# Minibinder substitutions against a DUF3303 domain-containing protein

The target was a DUF3303 domain-containing protein from Desulfobacterales bacterium SG8_35_2.

Target sequence: MLFLCYWELNENMPSIQHMGVAKMLTEAGLFPPPGVEMIRFDKTPSNWGVTVFKADSVEAATSLIGMWRVAAPGFFKKVKMSPAMPVKESAALGAKLYKSIKEAEAQMKQKEAAPAK

Starting binder sequence: SPANVFPVLARAFRLARKHGDFRGAFRIIDRLRRRVGDRHPQLARSTRFARAVLRQAYRRWARRNGLRPS

A model of the two together, with the target as the first chain:
């Protein structure tokens, strides 16, 4: 399952500490957690970033973010994470749904045209 | 310096995981906990977290090597 995560680092925590937490979690063998495939892990100069990943479960996805909160309380100022679908897959699903609606509409028109007897 | 807590914790984990030196890793963390004390509550929590993680890593290592973890 694909997830998108937007995060903002807490500016009350010095930048050197942000990097230190990342190194600690990596050296501890905690990051990334089991059941997670990292796709993107991008930080901007403005202390926010995005993580794009696949996770086998909500628990695995939650662990990816939660380990930072547990390891370093106050690490994040804001986190917004959600399952997501690639735009191409969303478009394909939309086309399939539209076709199904058109078939159902055609069947309803056939029933409406049929003599009531 | 409070800014150096996490790099020191990372070094402790490297000693344990890369070099098998769990005793040295615990000494590093325990010295750091004493230095942080109650002056920096959030860093104290981070240090306690790190120690708990190291203890679980040690217990797994001890079991793999036929030892009784304490």

All structures and outcomes here were computed, and no affinity measurement backs them.

## Trial 1: Arg17 to Gln and Lys18 to Asn

Changing Arg17 to Gln and Lys18 to Asn in the binder's first helix was expected to reduce affinity sharply. Arg17 had hydrogen-bonded to the backbone of target Glu27 and rested against target Ala28, while Lys18 only grazed Glu27. The variant could not be placed reliably on the target. Removing two positive charges near a glutamate may have hurt, but their effects could not be separated. The starting design remained the current lead.

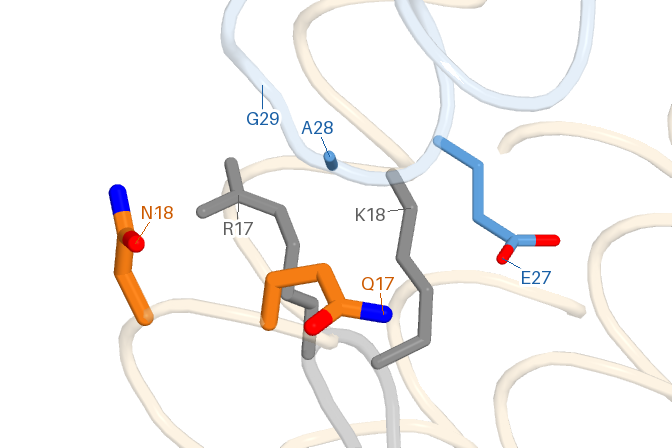
Binder Arg17 to Gln and Lys18 to Asn beside target Glu27, Ala28 and Gly29, with old side chains in gray, new ones in orange and target residues in blue. These views use one predicted model apiece and draw its polar contacts as dashes; a bond that most other predictions lack is treated as absent in the text.

## Trial 2: Phe13 to Leu and Phe49 to Tyr

With binder Phe13 changed to Leu and Phe49 to Tyr, the modelled interaction became far weaker. Phe13, in the first helix, had covered target Met24, Glu27 and Ala28. Phe49, in the third, had sat against target Leu30, Val70 and Ala71. No dependable complex emerged, perhaps because one ring was lost while the other gained a polar hydroxyl. Neither substitution was kept.

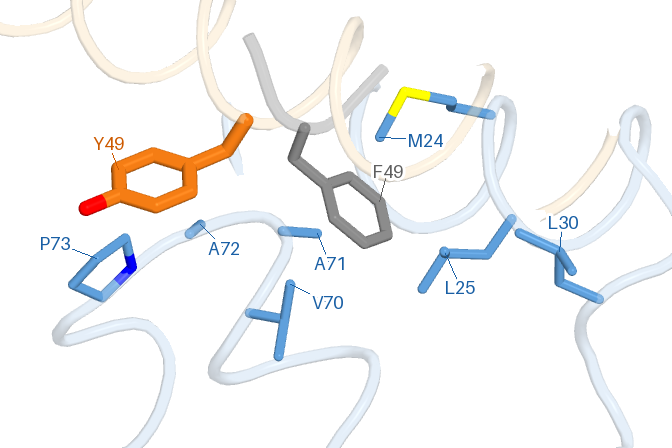
Binder Phe49 to Tyr near target Met24, Leu30, Val70 and Ala71.

## Trial 3: Phe6 to Leu

On its own, binder Phe6 to Leu ranked far worse and was discarded. The ring, early in the first helix, had lain across target Gln17, Gly20, Val21, Met24 and Ala72. With leucine, the binder's position became uncertain. Glycine leaves room on a helix surface that a flat ring can cover, so I inferred that this site needed size and shape as well as hydrophobicity.

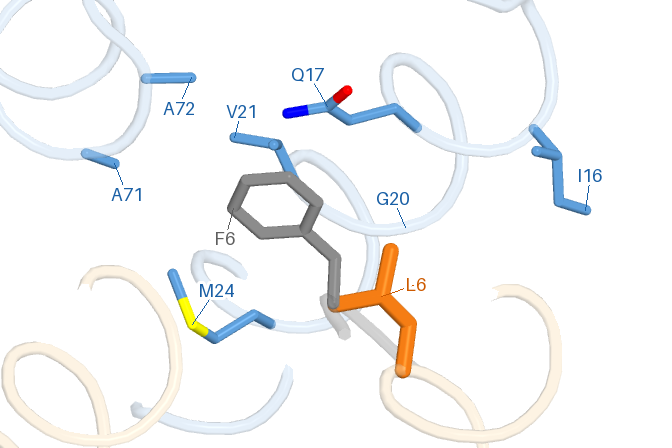
Binder Phe6 to Leu among target Gln17, Gly20, Val21, Met24 and Ala72.

## Trial 4: Leu9 to Gly

Predicted affinity fell steeply when binder Leu9 became Gly. Leucine had pressed against target Met24, which glycine scarcely reached. Glycine also favors helices poorly and may have loosened the first one. Elsewhere, binder Arg17 came against target Glu27, and binder Arg14 formed a salt bridge with Glu27 while approaching the like charge of target Lys23. These changes did not compensate, and Leu9 stayed.

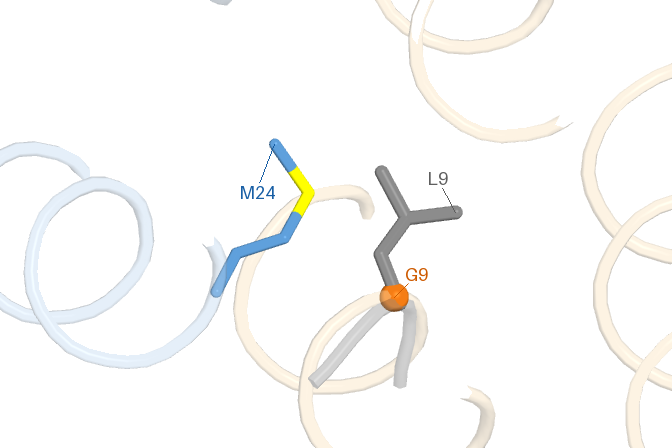
Binder Leu9 to Gly next to target Met24.

## Trial 5: Leu9 to Val and Gln42 to Asp

The binder carrying Leu9 to Val and Gln42 to Asp also ranked far worse than the current lead. Its placement was unreliable, leaving only the old contacts to reason from: Leu9 with target Met24, and Gln42, in the third helix, with target Pro73. Both replacements are shorter and less suited to a helix, so either could have been responsible. Both were dropped.

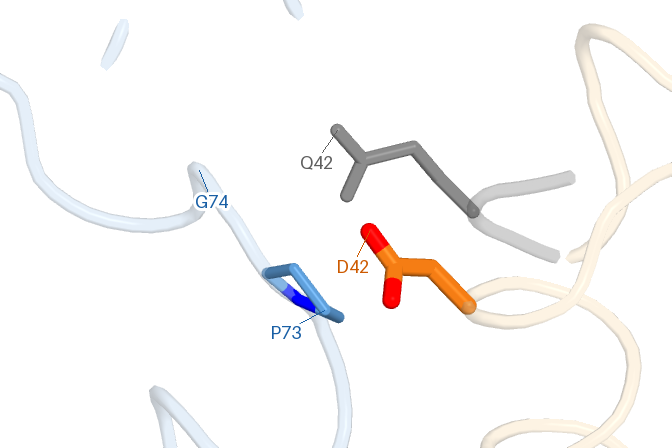
Binder Gln42 to Asp beside target Pro73 and Gly74.

## Trial 6: Arg17 to Lys and Phe49 to Glu

Binder Arg17 to Lys together with Phe49 to Glu greatly weakened the modelled interaction, and the pair was rejected. No convincing binding mode remained. Lysine preserved the charge near target Glu27, whereas glutamate put a carboxylate where a ring had met the nonpolar target residues Leu30, Val70 and Ala71. Burying a charge is costly, making Glu49 the likelier cause, though this trial could not establish that.

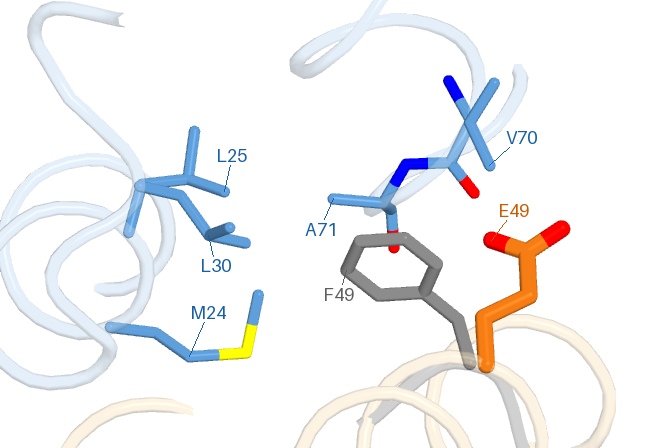
Binder Phe49 to Glu, overlaid on the earlier design's pose, near target Leu30, Val70 and Ala71.

## Trial 7: Phe49 to Tyr

Tested alone, binder Phe49 to Tyr was expected to reduce affinity, plainly but less severely than in trial 2. Tyrosine retained target Val70 and Ala71 but lost Leu30, suggesting that the hydroxyl fitted this nonpolar patch poorly. Binder Arg14 again bridged to target Glu27 near Lys23. Phe49 was retained, and the comparison implied that Phe13 to Leu had added to the earlier loss.

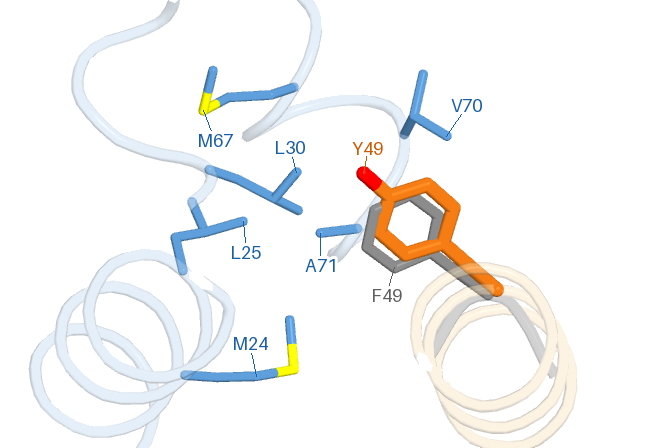
Binder Phe49 to Tyr among target Met24, Leu25, Leu30, Met67, Val70 and Ala71.

## Trial 8: Arg14 to Tyr and Phe49 to His

Substituting Tyr for binder Arg14 and His for Phe49 gave a design that ranked much worse and was not kept. Arg14 had lain against target Glu27, and tyrosine could offer that residue no countercharge. Histidine brought a smaller, more polar ring to the patch around target Leu30. Without a trustworthy model of the complex, I could not apportion the loss.

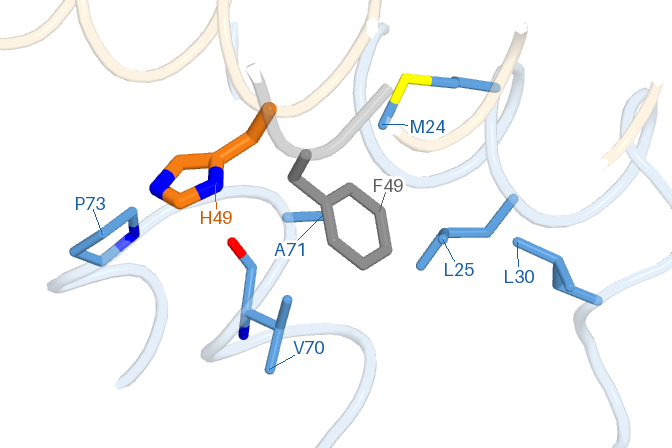
Binder Phe49 to His near target Leu30, Val70, Ala71 and Pro73.

## Trial 9: Phe6 to Val and Gln42 to Tyr

The modelled interaction weakened drastically with binder Phe6 to Val and Gln42 to Tyr, so the starting design still led. The variant had no well-defined place on the target. Valine, smaller even than leucine, probably could not span the surface around target Gly20 and Val21. Any effect of tyrosine beside target Pro73 was obscured.

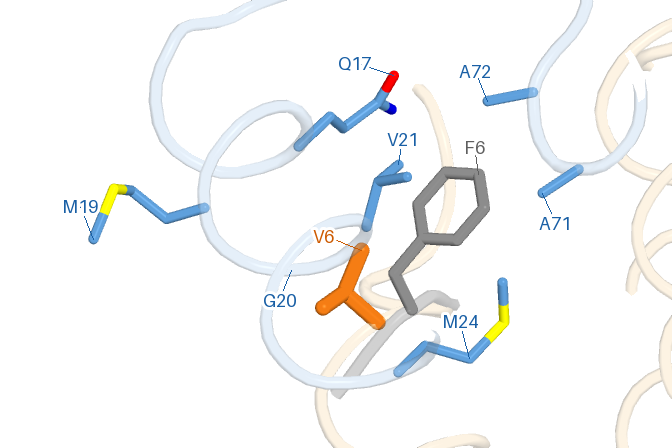
Binder Phe6 to Val, overlaid on the earlier design's pose, near target Gln17, Gly20, Val21 and Met24.

## Trial 10: Ala3 to Leu and Phe6 to Tyr

Binder Ala3 to Leu with Phe6 to Tyr was expected to enhance affinity, and this design became the current lead. Ala3, in the N-terminal loop, had only brushed target Ile16 and Gln17, whereas Leu3 made a backbone hydrogen bond to Gln17. Tyr6 preserved the phenylalanine's contacts, consistent with a need for an aromatic ring.

Neither substitution could be credited alone. The salt bridge from binder Arg14 to target Glu27 also appeared, again near Lys23, but it had accompanied weaker designs too.

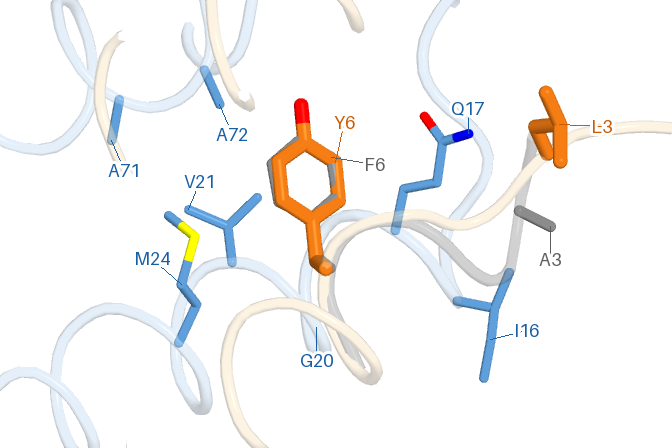
Binder Ala3 to Leu and Phe6 to Tyr along target Ile16, Gln17, Gly20, Val21 and Met24.

## Trial 11: Tyr6 to Leu

Replacing binder Tyr6 with Leu was expected to reduce affinity severely. Tyrosine had covered target Gln17, Gly20, Val21, Met24 and Ala72, and without it the complex could not be modelled with confidence. Leucine had now done poorly here in two backgrounds, which strengthened the case for a ring. The current lead kept Tyr6.

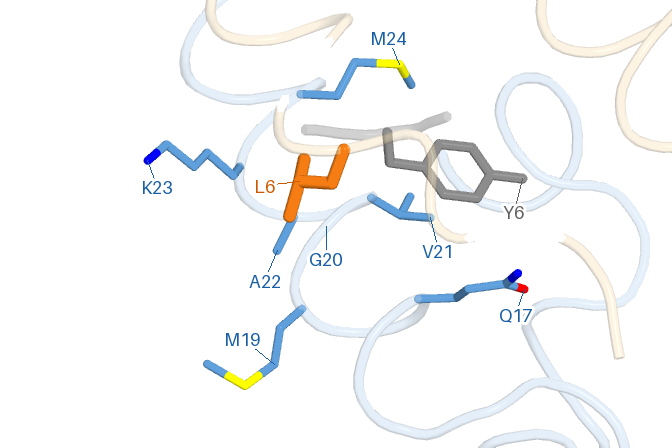
Binder Tyr6 to Leu, overlaid on the earlier design's pose, near target Gln17, Gly20, Val21 and Met24.

## Trial 12: Pro2 to Leu and Ala57 to Gln

Binder Pro2 to Leu combined with Ala57 to Gln ranked better, and both were carried forward. Neither original residue had touched the target consistently, nor did Leu2 in the loop. Gln57, in the third helix, reached the backbone of target Ala28 with a hydrogen bond, and binder Phe49 picked up target Leu25. The longer polar side chain offered a plausible explanation, although a contribution from Leu2 could not be excluded.

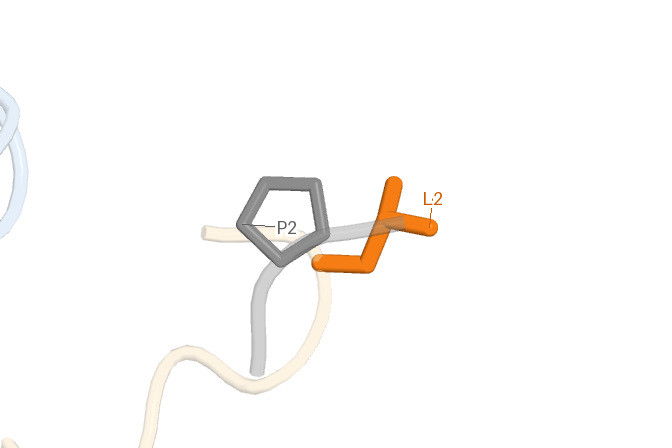
Binder Pro2 to Leu, with no target residue close enough to be drawn.

## Trial 13: Arg17 to Lys

Binder Arg17 to Lys left predicted affinity essentially unchanged. Lysine gave up the hydrogen bond to the backbone of target Glu27 and the contact with Ala28, only skimming Glu27, while binder Leu3 gained target Pro14. Arginine's particular contacts thus seemed dispensable in this background, which cast further suspicion on Glu49 in trial 6. The current lead retained Arg17.

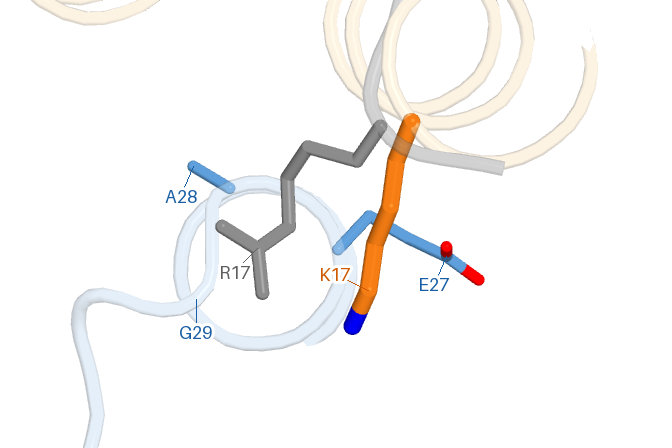
Binder Arg17 to Lys beside target Glu27, Ala28 and Gly29.

## Trial 14: Pro7 to Phe

The modelled interaction got stronger when binder Pro7 became Phe, making this design the current lead. Proline, in the first helix, had made no lasting target contact. Phenylalanine lay against target Ile16, Met19, Gly20 and Lys23, extending coverage of the helix already engaged by binder Tyr6.

The binder's loop also gained contacts: Leu2 made a backbone hydrogen bond to target Gln17, and Leu3 met target Pro14 and Ile16. The benefit probably came from newly buried nonpolar surface, perhaps helped by removing proline's backbone constraint.

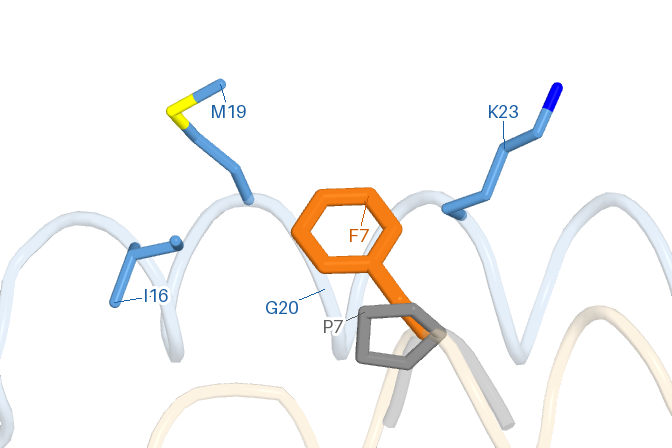
Binder Pro7 to Phe against target Ile16, Met19, Gly20 and Lys23.

## Trial 15: Gln42 to Lys

With Gln42 changed to Lys, the binder ranked about the same, and the substitution was not adopted. Lysine leaned on target Pro73 as glutamine had. Both have a run of methylene groups that can rest against proline, so the polar tip apparently mattered little between these two.

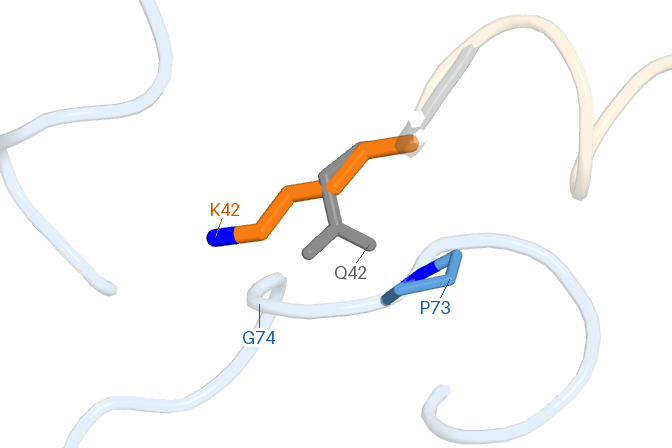
Binder Gln42 to Lys beside target Pro73 and Gly74.

## Trial 16: Ala10 to Arg and Ser46 to Ala

Binder Ala10 to Arg with Ser46 to Ala was expected to reduce affinity greatly, and no credible complex was obtained. Ala10 had nestled against target Lys23, Met24 and Glu27, where arginine may have been too bulky or repelled by the lysine. Ser46 had hydrogen-bonded to the backbone of target Ala71, which alanine's side chain cannot do. Either could explain the loss, and neither was kept.

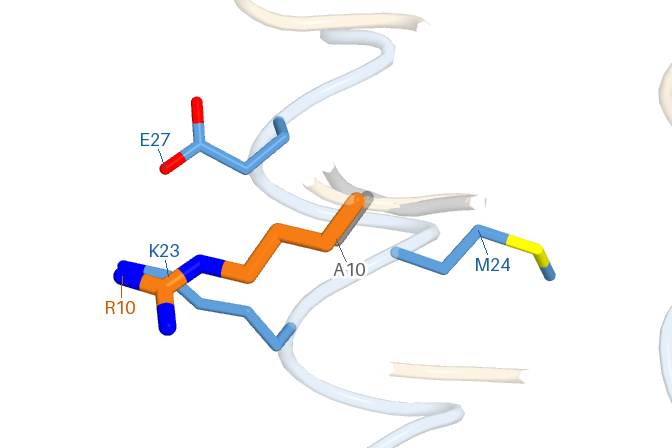
Binder Ala10 to Arg, overlaid on the earlier design's pose, beside target Lys23, Met24 and Glu27.

## The final design

The best design came from trial 14 and carried Pro2 to Leu, Ala3 to Leu, Phe6 to Tyr, Pro7 to Phe and Ala57 to Gln. It ranked far better than the start, with a confidently predicted interface.

Final binder sequence: SLLNVYFVLARAFRLARKHGDFRGAFRIIDRLRRRVGDRHPQLARSTRFARAVLRQQYRRWARRNGLRPS

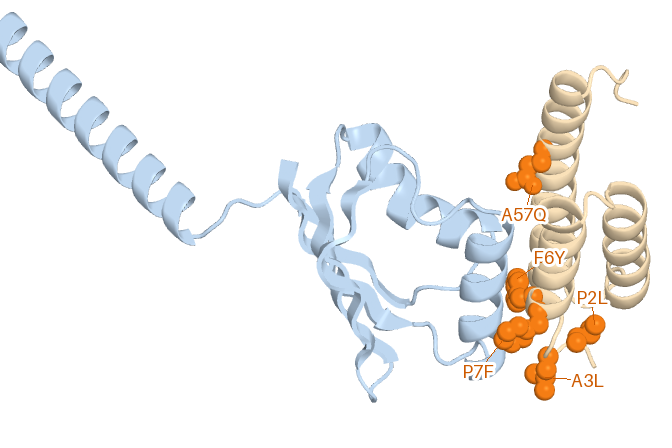
The final complex, with the target in pale blue, the binder in pale orange and side chains that differ from the start as orange spheres.

## What this target wants from a binder

The predictions favored broad nonpolar coverage of the target helix running from Ile16 to Ala28. On the binder's first helix, that meant an aromatic ring at position 6, Phe at 7 and Leu at 9 against target Met24. Ala10 and Phe13 also seemed worth preserving, although they were changed only in pairs. On the third helix, Phe49 was preferred against target Met24, Leu30, Val70 and Ala71.

Around this core, the favored design used backbone contacts: binder Leu2 bonded to target Gln17, while Arg17, Ser46 and Gln57 reached the backbone of target Glu27, Ala71 and Ala28, respectively. Binder Leu3 and Val53 added nonpolar contacts, and Arg14 paired with target Glu27. Lysine was tolerated at binder positions 17 and 42.

The predictions argued against smaller aliphatic residues at binder position 6, glycine at 9 and added polarity at 49, even a single hydroxyl. More tentatively, they discouraged bulk at 10 and removing the hydroxyl at 46.